Interviewer: What chemical problem does this site pose?

Designer: The target, a GFA family protein from Ciceribacter, offers hydrophobic and aromatic side chains interspersed with acidic ones. A nanobody has to cover the greasy surface while leaving nearby polar groups with partners. All structures and binding outcomes here come from computation, and none from measurement.

Interviewer: The target sequence is: MPSNDELPQERRLRGGCMCEAVTYEVADNFLYAINCHCSKCRRTTGSAFKPIAGVAVEDFEVTAGTDNLFRHGDPDGIHDMHCRTCGSLVYSWIAERGTVKVHVPMGTLMDAPSIRPAMHIFVGSKAPWFEITDDLPQYVSFPP

The starting nanobody is: EVQLVESGGGLVQAGGSLRLSCVASGITYRLPGMAWYRQPPGNERDWVATIQFGVPFYADSVKGRFTVSRDNAKNTLYLQMNSLEPEDTATYYCWDLVRRIWGQGTLVTVSS

Predicted starting complex, target first:
């Protein structure tokens, strides 16, 4: 039987916008997953919080619909990429302090990631109509 | 180690075209984010174009005239420059947004 032991295979997850005009693939090798309650995350998603999976830029790839993406934010810094057709927030480019990461809104994943959110951040800005009911650590801003 | 080498610069008449290349060595053929900048003589370095995950962005001054593209098989970034104007005269640099390294630059001179 053929063996794939010599092929380092990362599980590849599919994702995309609501209308599927924009699709991506991401390696199931996330650096972190967090629930962000900051006011910007709430307003850009229209949700009580944004569930974010952070991944290295090399592990993320847009597979369809590059001409259907709309940018909001600083092209050389932090910006959000939305589908022009349906409005879904598809991913964010996070360039800070000499590093670059991609934030995947976990709700856009079509395949289940191996990682789960480990904490809540910016709970100082938590929506007053939403109650956190899990036992995950909560931080007013970032963890120490 | 990663190195970026630009080429394709030269002297061209206004209204002409040039295609710049930036070859990346020492990396995989997937370059998630690359950009072109230019430095006019005696001036600051200005952003020209960026391509991230195949999505292009352009400075207003070059929209419709310049096209950034990438050939993954050759690890090469291109800048197609059409309808060149004397104000496009500059040294053009490629920039790796992730690794934060510059190429050596290639000079473009547009004569009136």
């Amino acid at each position: 039987m053929p063996s794939n032991d010599e092929l380092p295979q990362e599980r590849r997850l599919r994702g995309g916008c609501m209308c599927e005009a924009v699709t991506y693939e991401v390696a199931d090798n996330f650096l972190y997953a967090i629930n962000c309650h900051c006011s910007k995350c709430r307003r850009t998603t229209g949700s009580a919080f944004k569930p974010i999976a952070g991944v290295a830029v090399e592990d993320f790839e847009v597979t369809a619909g590059t001409d259907n993406l709309f940018r909001h934010g600083d092209p050389d810094g932090i910006h959000d990429m939305h589908c022009r057709t349906c409005g879904s927030l598809v991913y964010s480019w996070i360039a800070e302090r000499g590093t670059v990461k991609v934030h995947v809104p976990m709700g856009t994943l079509m395949d289940a990631p191996s990682i789960r959110p480990a904490m809540h951040i910016f709970v100082g800005s938590k929506a007053p109509w939403f109650e956190i009911t899990d036992d995950l650590p909560q931080y007013v801003s970032f963890p120490p | 180690e990663v190195q970026l080498v630009e080429s394709g610069g030269g002297l061209v008449q206004a209204g002409g075209s040039l295609r710049l290349s930036c070859v990346a060595s020492g990396i995989t053929y997937r370059l998630p984010g690359m950009a072109w900048y230019r430095q006019p003589p005696g001036n600051e370095r200005d952003w020209v174009a960026t391509i991230q995950f195949g999505v292009p962005f352009y400075a207003d001054s070059v929209k419709g005239r310049f096209t950034v593209s990438r050939d993954n098989a050759k690890n090469t970034l291109y800048l197609q420059m059409n309808s060149l104007e004397p104000e496009d005269t500059a040294t053009y640099y490629c920039w790796d947004l992730v690794r934060r390294i510059w190429g050596q630059g290639t000079l473009v001179t547009v004569s009136s």

Numbering runs sequentially along each chain, without an antibody scheme. How do the two meet?

Designer: In the binder's CDR2, F53 lies among the target's V57, F60, V62, Y91, W93 and V102, and Q52 hydrogen-bonds to target H79. From CDR1, R30 forms a salt bridge with target E61, while CDR3 reaches target V57, W93 and G98. Each candidate is compared with the template, the best design so far.

Interviewer: What does F53L+V55A+L97K do to the starting binder?

Designer: It is predicted to bind better and becomes the template. L53 keeps most of phenylalanine's hydrophobic neighbors and makes a backbone-to-backbone hydrogen bond with target V62. A55 still meets target T66. In CDR3, K97 stays against target W93 and adds a hydrogen bond to the target's P75 backbone, which leucine's side chain cannot offer. Binder Q52 also gains a bond to target Y91. The added polar contacts may help, but no replacement can be credited alone.

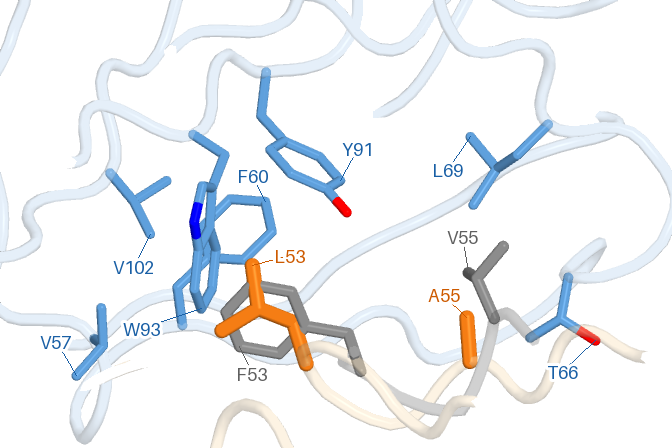
F53L and V55A near target F60, T66, Y91 and W93, with old side chains gray, new ones orange and target residues blue. The close-ups each come from a single predicted structure, whose polar contacts are dashed; the description keeps to bonds found in a majority of the models.

Interviewer: How about G54I+R100H?

Designer: Predicted binding is much weaker. In the template, G54 only grazes target E61, V62 and T66, and R100 grazes target D76. The candidate has no reliable placement, so its contacts are unknown. A branched side chain may crowd the space that glycine leaves open.

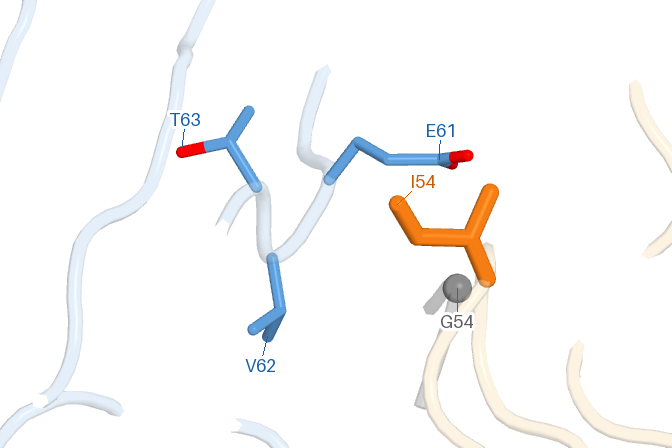
G54I laid onto the earlier pose, beside target E61, V62 and T63.

Interviewer: And Q52M+L53Q+K97Y?

Designer: The calculation strongly disfavors it, and the binding mode becomes uncertain. Methionine cannot reproduce Q52's hydrogen bonds to target H79 and Y91, glutamine brings an amide to a hydrophobic position, and tyrosine removes the lysine that reaches target P75. Any of these could contribute.

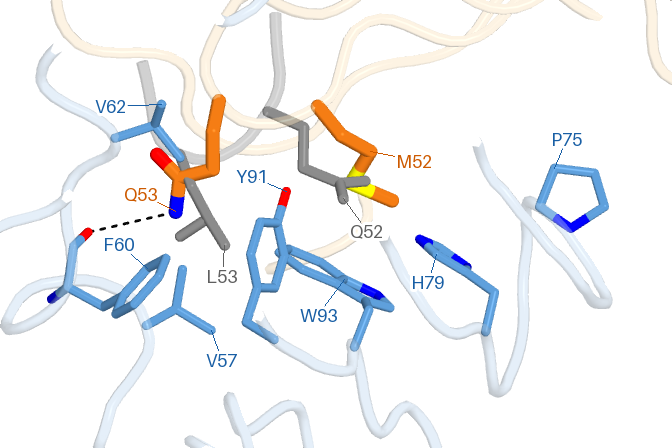
L53Q and Q52M with target F60, H79, Y91 and W93.

Interviewer: What happens with R30K+L53R?

Designer: It is predicted to bind far more weakly, with no dependable pose. Lysine keeps the charge of R30, which bonds to target E61 and the E58 backbone. Arginine at 53 would put a charge among leucine's hydrophobic neighbors. That looks the likelier cost, though the two are not separated.

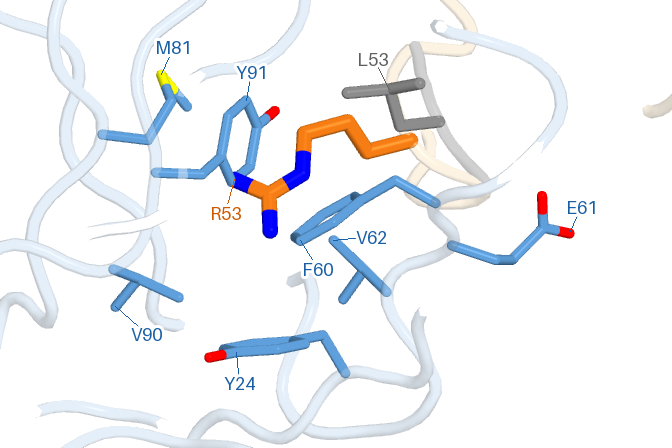
L53R laid onto the earlier pose, among target F60, V62, M81 and Y91.

Interviewer: What of W95R by itself?

Designer: By the score it is far inferior. W95, in CDR3, has no consistent contact with the target, yet the candidate loses any clear docking arrangement. Contacts do not explain this; perhaps the tryptophan supports the binder's own loops.

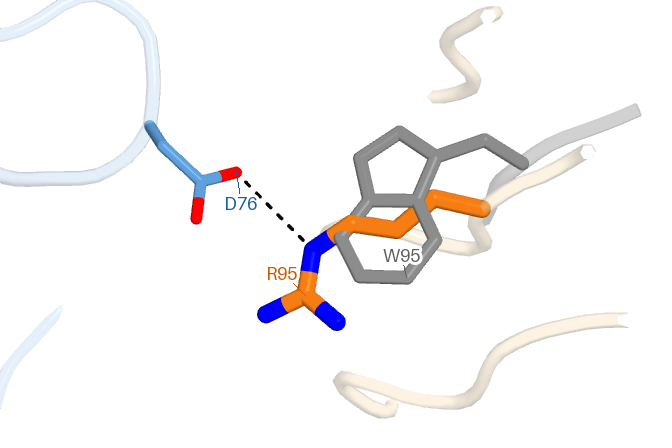
W95R shown with target D76.

Interviewer: And R30H alone?

Designer: Predicted binding is about unchanged, and the template stays. The arginine's bonds to target E58 and E61 disappear, as does its proximity to the like-charged target R12. The binder adopts a different pose, with H30 just brushing the target's R97, so this does not show that histidine can do arginine's job.

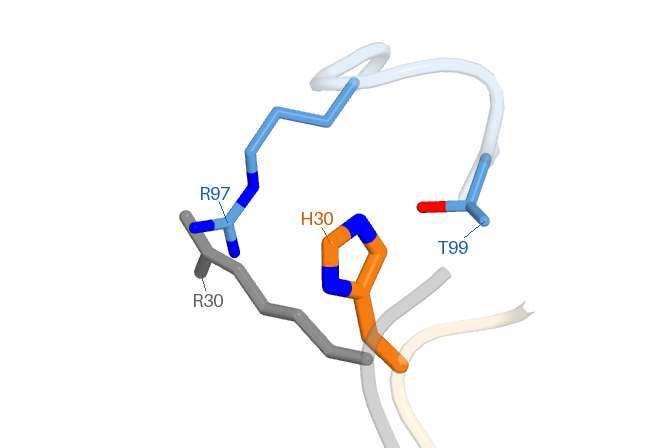
R30H near target R97 and T99, with the old binder laid onto the new pose.

Interviewer: How does Y29F+G33F+G54H fare?

Designer: It is predicted to bind much worse. In CDR1, Y29 rests against target E58 and G33 lightly touches target W93. The candidate removes a hydroxyl and puts rings in place of both G33 and G54. Crowding or altered loop shape is plausible, but the pose is too uncertain to tell.

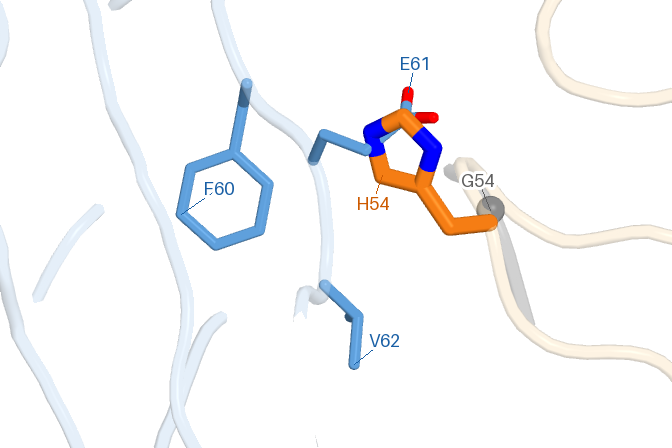
G54H laid onto the earlier pose, next to target F60, E61 and V62.

Interviewer: What about Y29K+L53V?

Designer: This pair is disfavored by the calculation and has no trustworthy pose. Lysine might seem to suit target E58, but it gives up the ring that lies there. Valine is shorter than leucine and may reach less of the hydrophobic patch around target Y91 and W93.

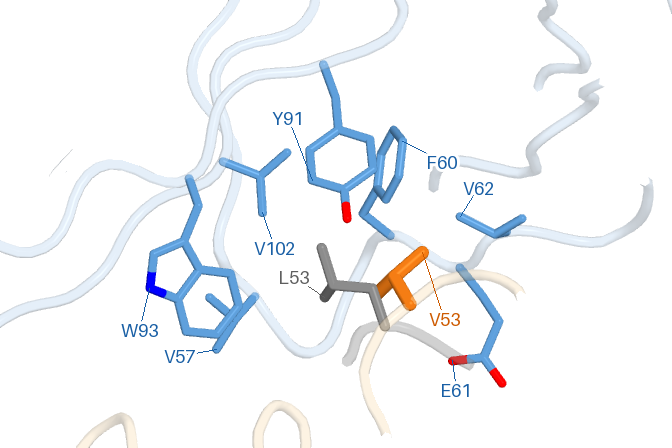
L53V laid onto the earlier pose, facing target V57, F60, Y91 and W93.

Interviewer: And Q52I+L53M+F57V?

Designer: Predicted binding is weaker, and the placement is unresolved. Methionine keeps position 53 hydrophobic, but isoleucine cannot make Q52's hydrogen bonds, and valine shrinks binder F57, which covers target L69 and M81. Greasy character alone seems insufficient for this loop.

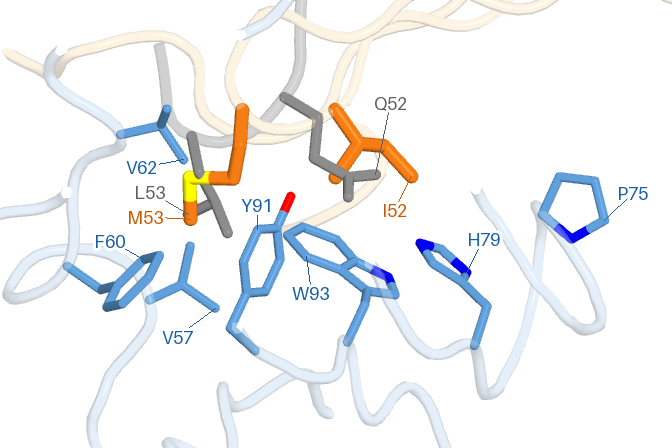
L53M and Q52I with target V62, H79, Y91 and W93.

Interviewer: What comes of Y29H+Q52H?

Designer: The candidate is predicted to bind far more weakly. Histidine offers a smaller ring than Y29 against target E58. At 52 it can hydrogen-bond, but perhaps not with the geometry glutamine presents to target H79 and Y91. With no firm pose, either could be responsible.

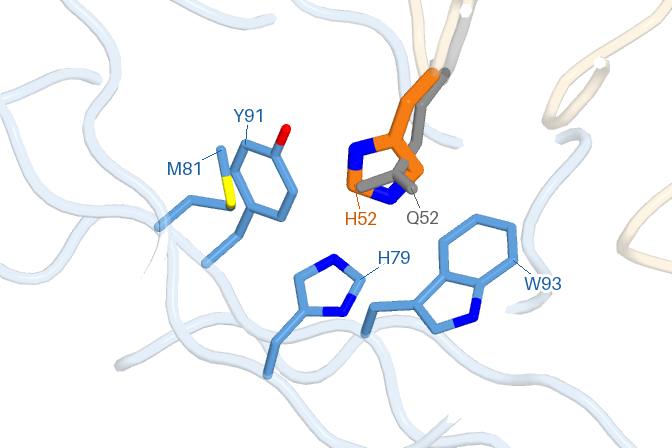
Q52H beside target H79, M81, Y91 and W93.

Interviewer: How about P32I+L53R+R100H?

Designer: It is heavily disfavored by the calculation, with no settled pose. Isoleucine displaces the rigid proline lying against target V57, and histidine alters a marginal contact with target D76. Arginine at 53 again brings charge to the hydrophobic patch, a reasonable suspect, though never tried alone.

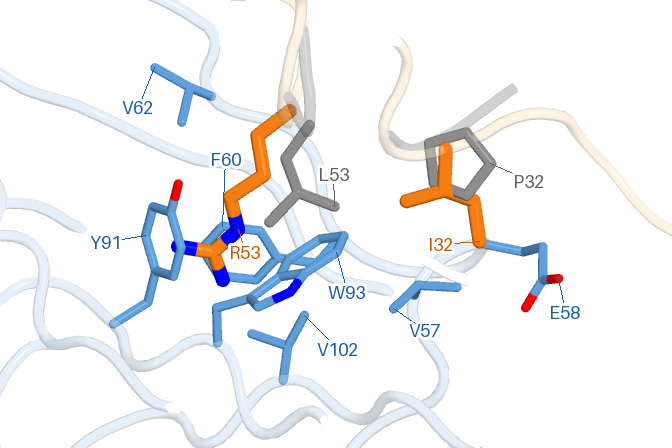
L53R and P32I laid onto the earlier pose, near target V57, F60 and W93.

Interviewer: What does Q52E do?

Designer: It is predicted to bind much more tightly and becomes the template. Glutamate keeps glutamine's hydrogen bonds to target H79 and Y91 and its contact with W93, and now also nestles against H79 and Y91. The shapes are nearly identical, so the gain probably comes from the carboxylate being a stronger acceptor for the histidine and the tyrosine hydroxyl.

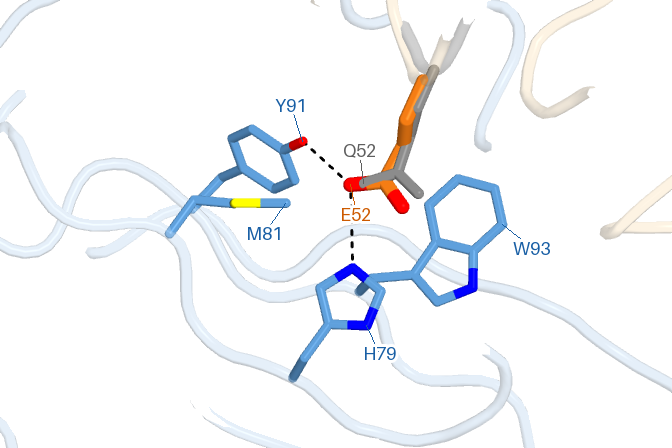
Q52E with target H79, M81, Y91 and W93.

Interviewer: And E52P, on that template?

Designer: Predicted binding is far weaker, and no convincing pose remains. Proline cannot make glutamate's bonds to target H79 and Y91, and it also constrains the CDR2 backbone. Both effects could matter.

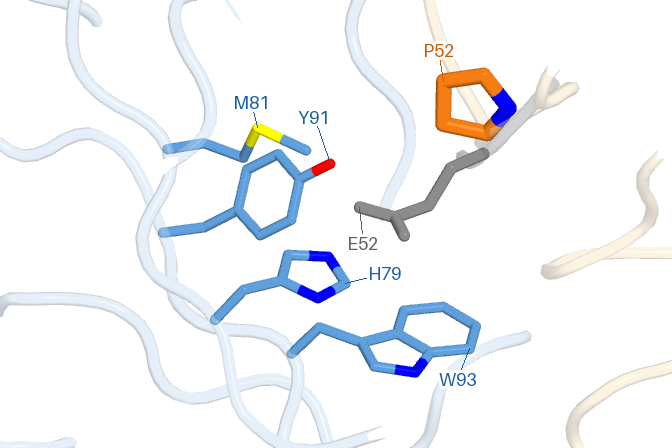
E52P laid onto the earlier pose, near target H79, Y91 and W93.

Interviewer: What about G54S?

Designer: It is inferior by the score. Glycine skims target E61, V62 and T66, whereas serine skims only T66. Binder L53 loses its contact with target V57, and the binder's framework R70 loses a salt bridge with target E61. Even a small side chain appears to disturb the loop's seating, consistent with the candidates carrying isoleucine or histidine here.

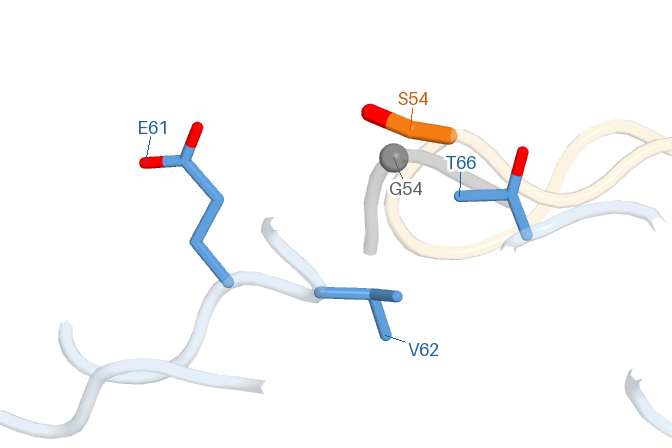
G54S beside target E61, V62 and T66.

Interviewer: How does L53Y+K97R turn out?

Designer: It is favored by the calculation, and both replacements enter the template. Y53 lies against target F60, E61, V62, Y91, W93 and V102, and hydrogen-bonds to the target's V57 backbone, while leucine's backbone bond to V62 is gone. Tyrosine may suit a hydrophobic pocket with a polar edge. Binder R97 retains lysine's contacts with target P75 and W93.

Nearby, binder E52 gains target M81, A55 gains target L69, F57 trades target L69 for R71, and P56 leaves target T66. The gain belongs to the pair, since neither replacement is tried alone.

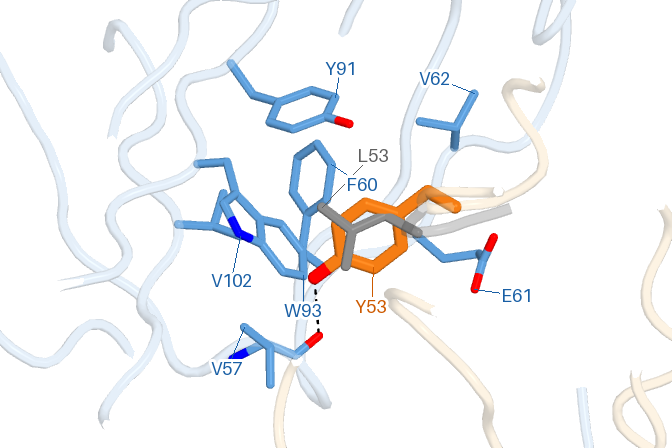
L53Y among target V57, F60, V62, Y91 and W93.

Interviewer: And R30W?

Designer: It is predicted to bind much worse. In this template, R30 hydrogen-bonds to the backbone of target E58 and F60, whereas tryptophan finds no lasting contact. The pose shifts, binder E52 loses target M81, and binder Y53 and R70 both lose target E61. Arginine probably helps hold this particular pose, which histidine also failed to preserve on an earlier template, although without a predicted cost.

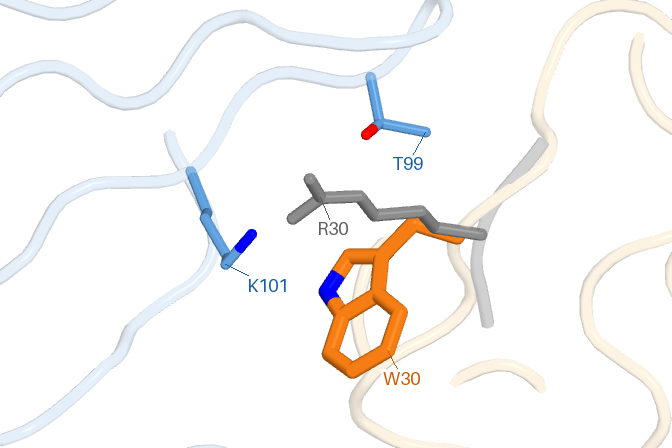
R30W near target T99 and K101, with the old binder laid onto the new pose.

Interviewer: What about R30F+A55L?

Designer: The score rates it far inferior. Phenylalanine cannot supply arginine's hydrogen bonds and makes no stable contact. L55, although larger than alanine, touches target T66 but no longer L69. The contact of binder E52 with target M81 and the salt bridge from binder R70 also go. This resembles R30W, so leucine's share is unclear.

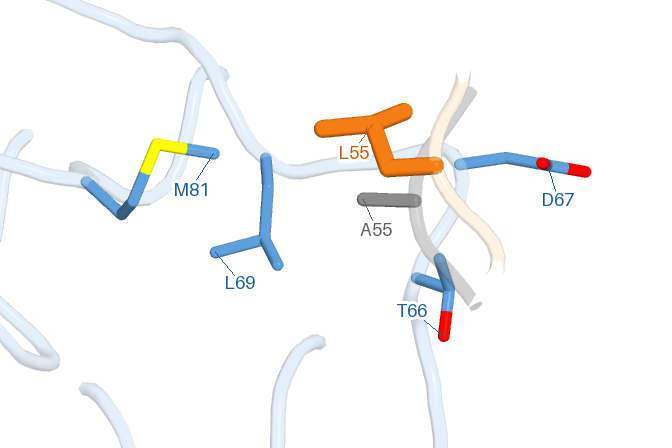
A55L with target T66, D67, L69 and M81.

Interviewer: Which design is best overall?

Designer: The template carrying Q52E+F53Y+V55A+L97R. It is predicted to bind far better than the start, with a confidently modelled interface.

Its sequence is: EVQLVESGGGLVQAGGSLRLSCVASGITYRLPGMAWYRQPPGNERDWVATIEYGAPFYADSVKGRFTVSRDNAKNTLYLQMNSLEPEDTATYYCWDRVRRIWGQGTLVTVSS

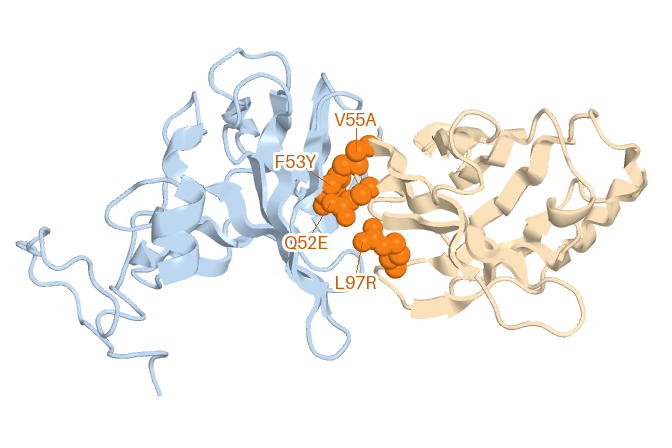
The final complex, with the target pale blue, the binder pale orange and side chains that differ from the start as orange spheres.

Interviewer: So what does this target want from a binder?

Designer: The predictions favor an interface centered on CDR2. The clearest preference is glutamate at 52, accepting hydrogen bonds from target H79 and Y91. At 53 they favor a sizeable, largely hydrophobic side chain against target F60, Y91 and W93, with tyrosine also bonding to the backbone. Glycine is preferred at 54, and the best design has a small alanine at 55 and an aromatic ring at 57.

Around that core, the favored arrangement uses binder R30 to reach the target's E58 and F60 backbone, binder R70 to pair with target E61, and a long basic residue at 97 to lie on target W93 and bond to P75. Binder P32 and V98 cover target V57.

The predictions argue against proline at 52, side chains at 54, tryptophan at 30 and arginine in place of W95. More tentatively, since these come only in combinations, they also discourage hydrophobic residues at 52, phenylalanine at 30, and arginine or glutamine at 53.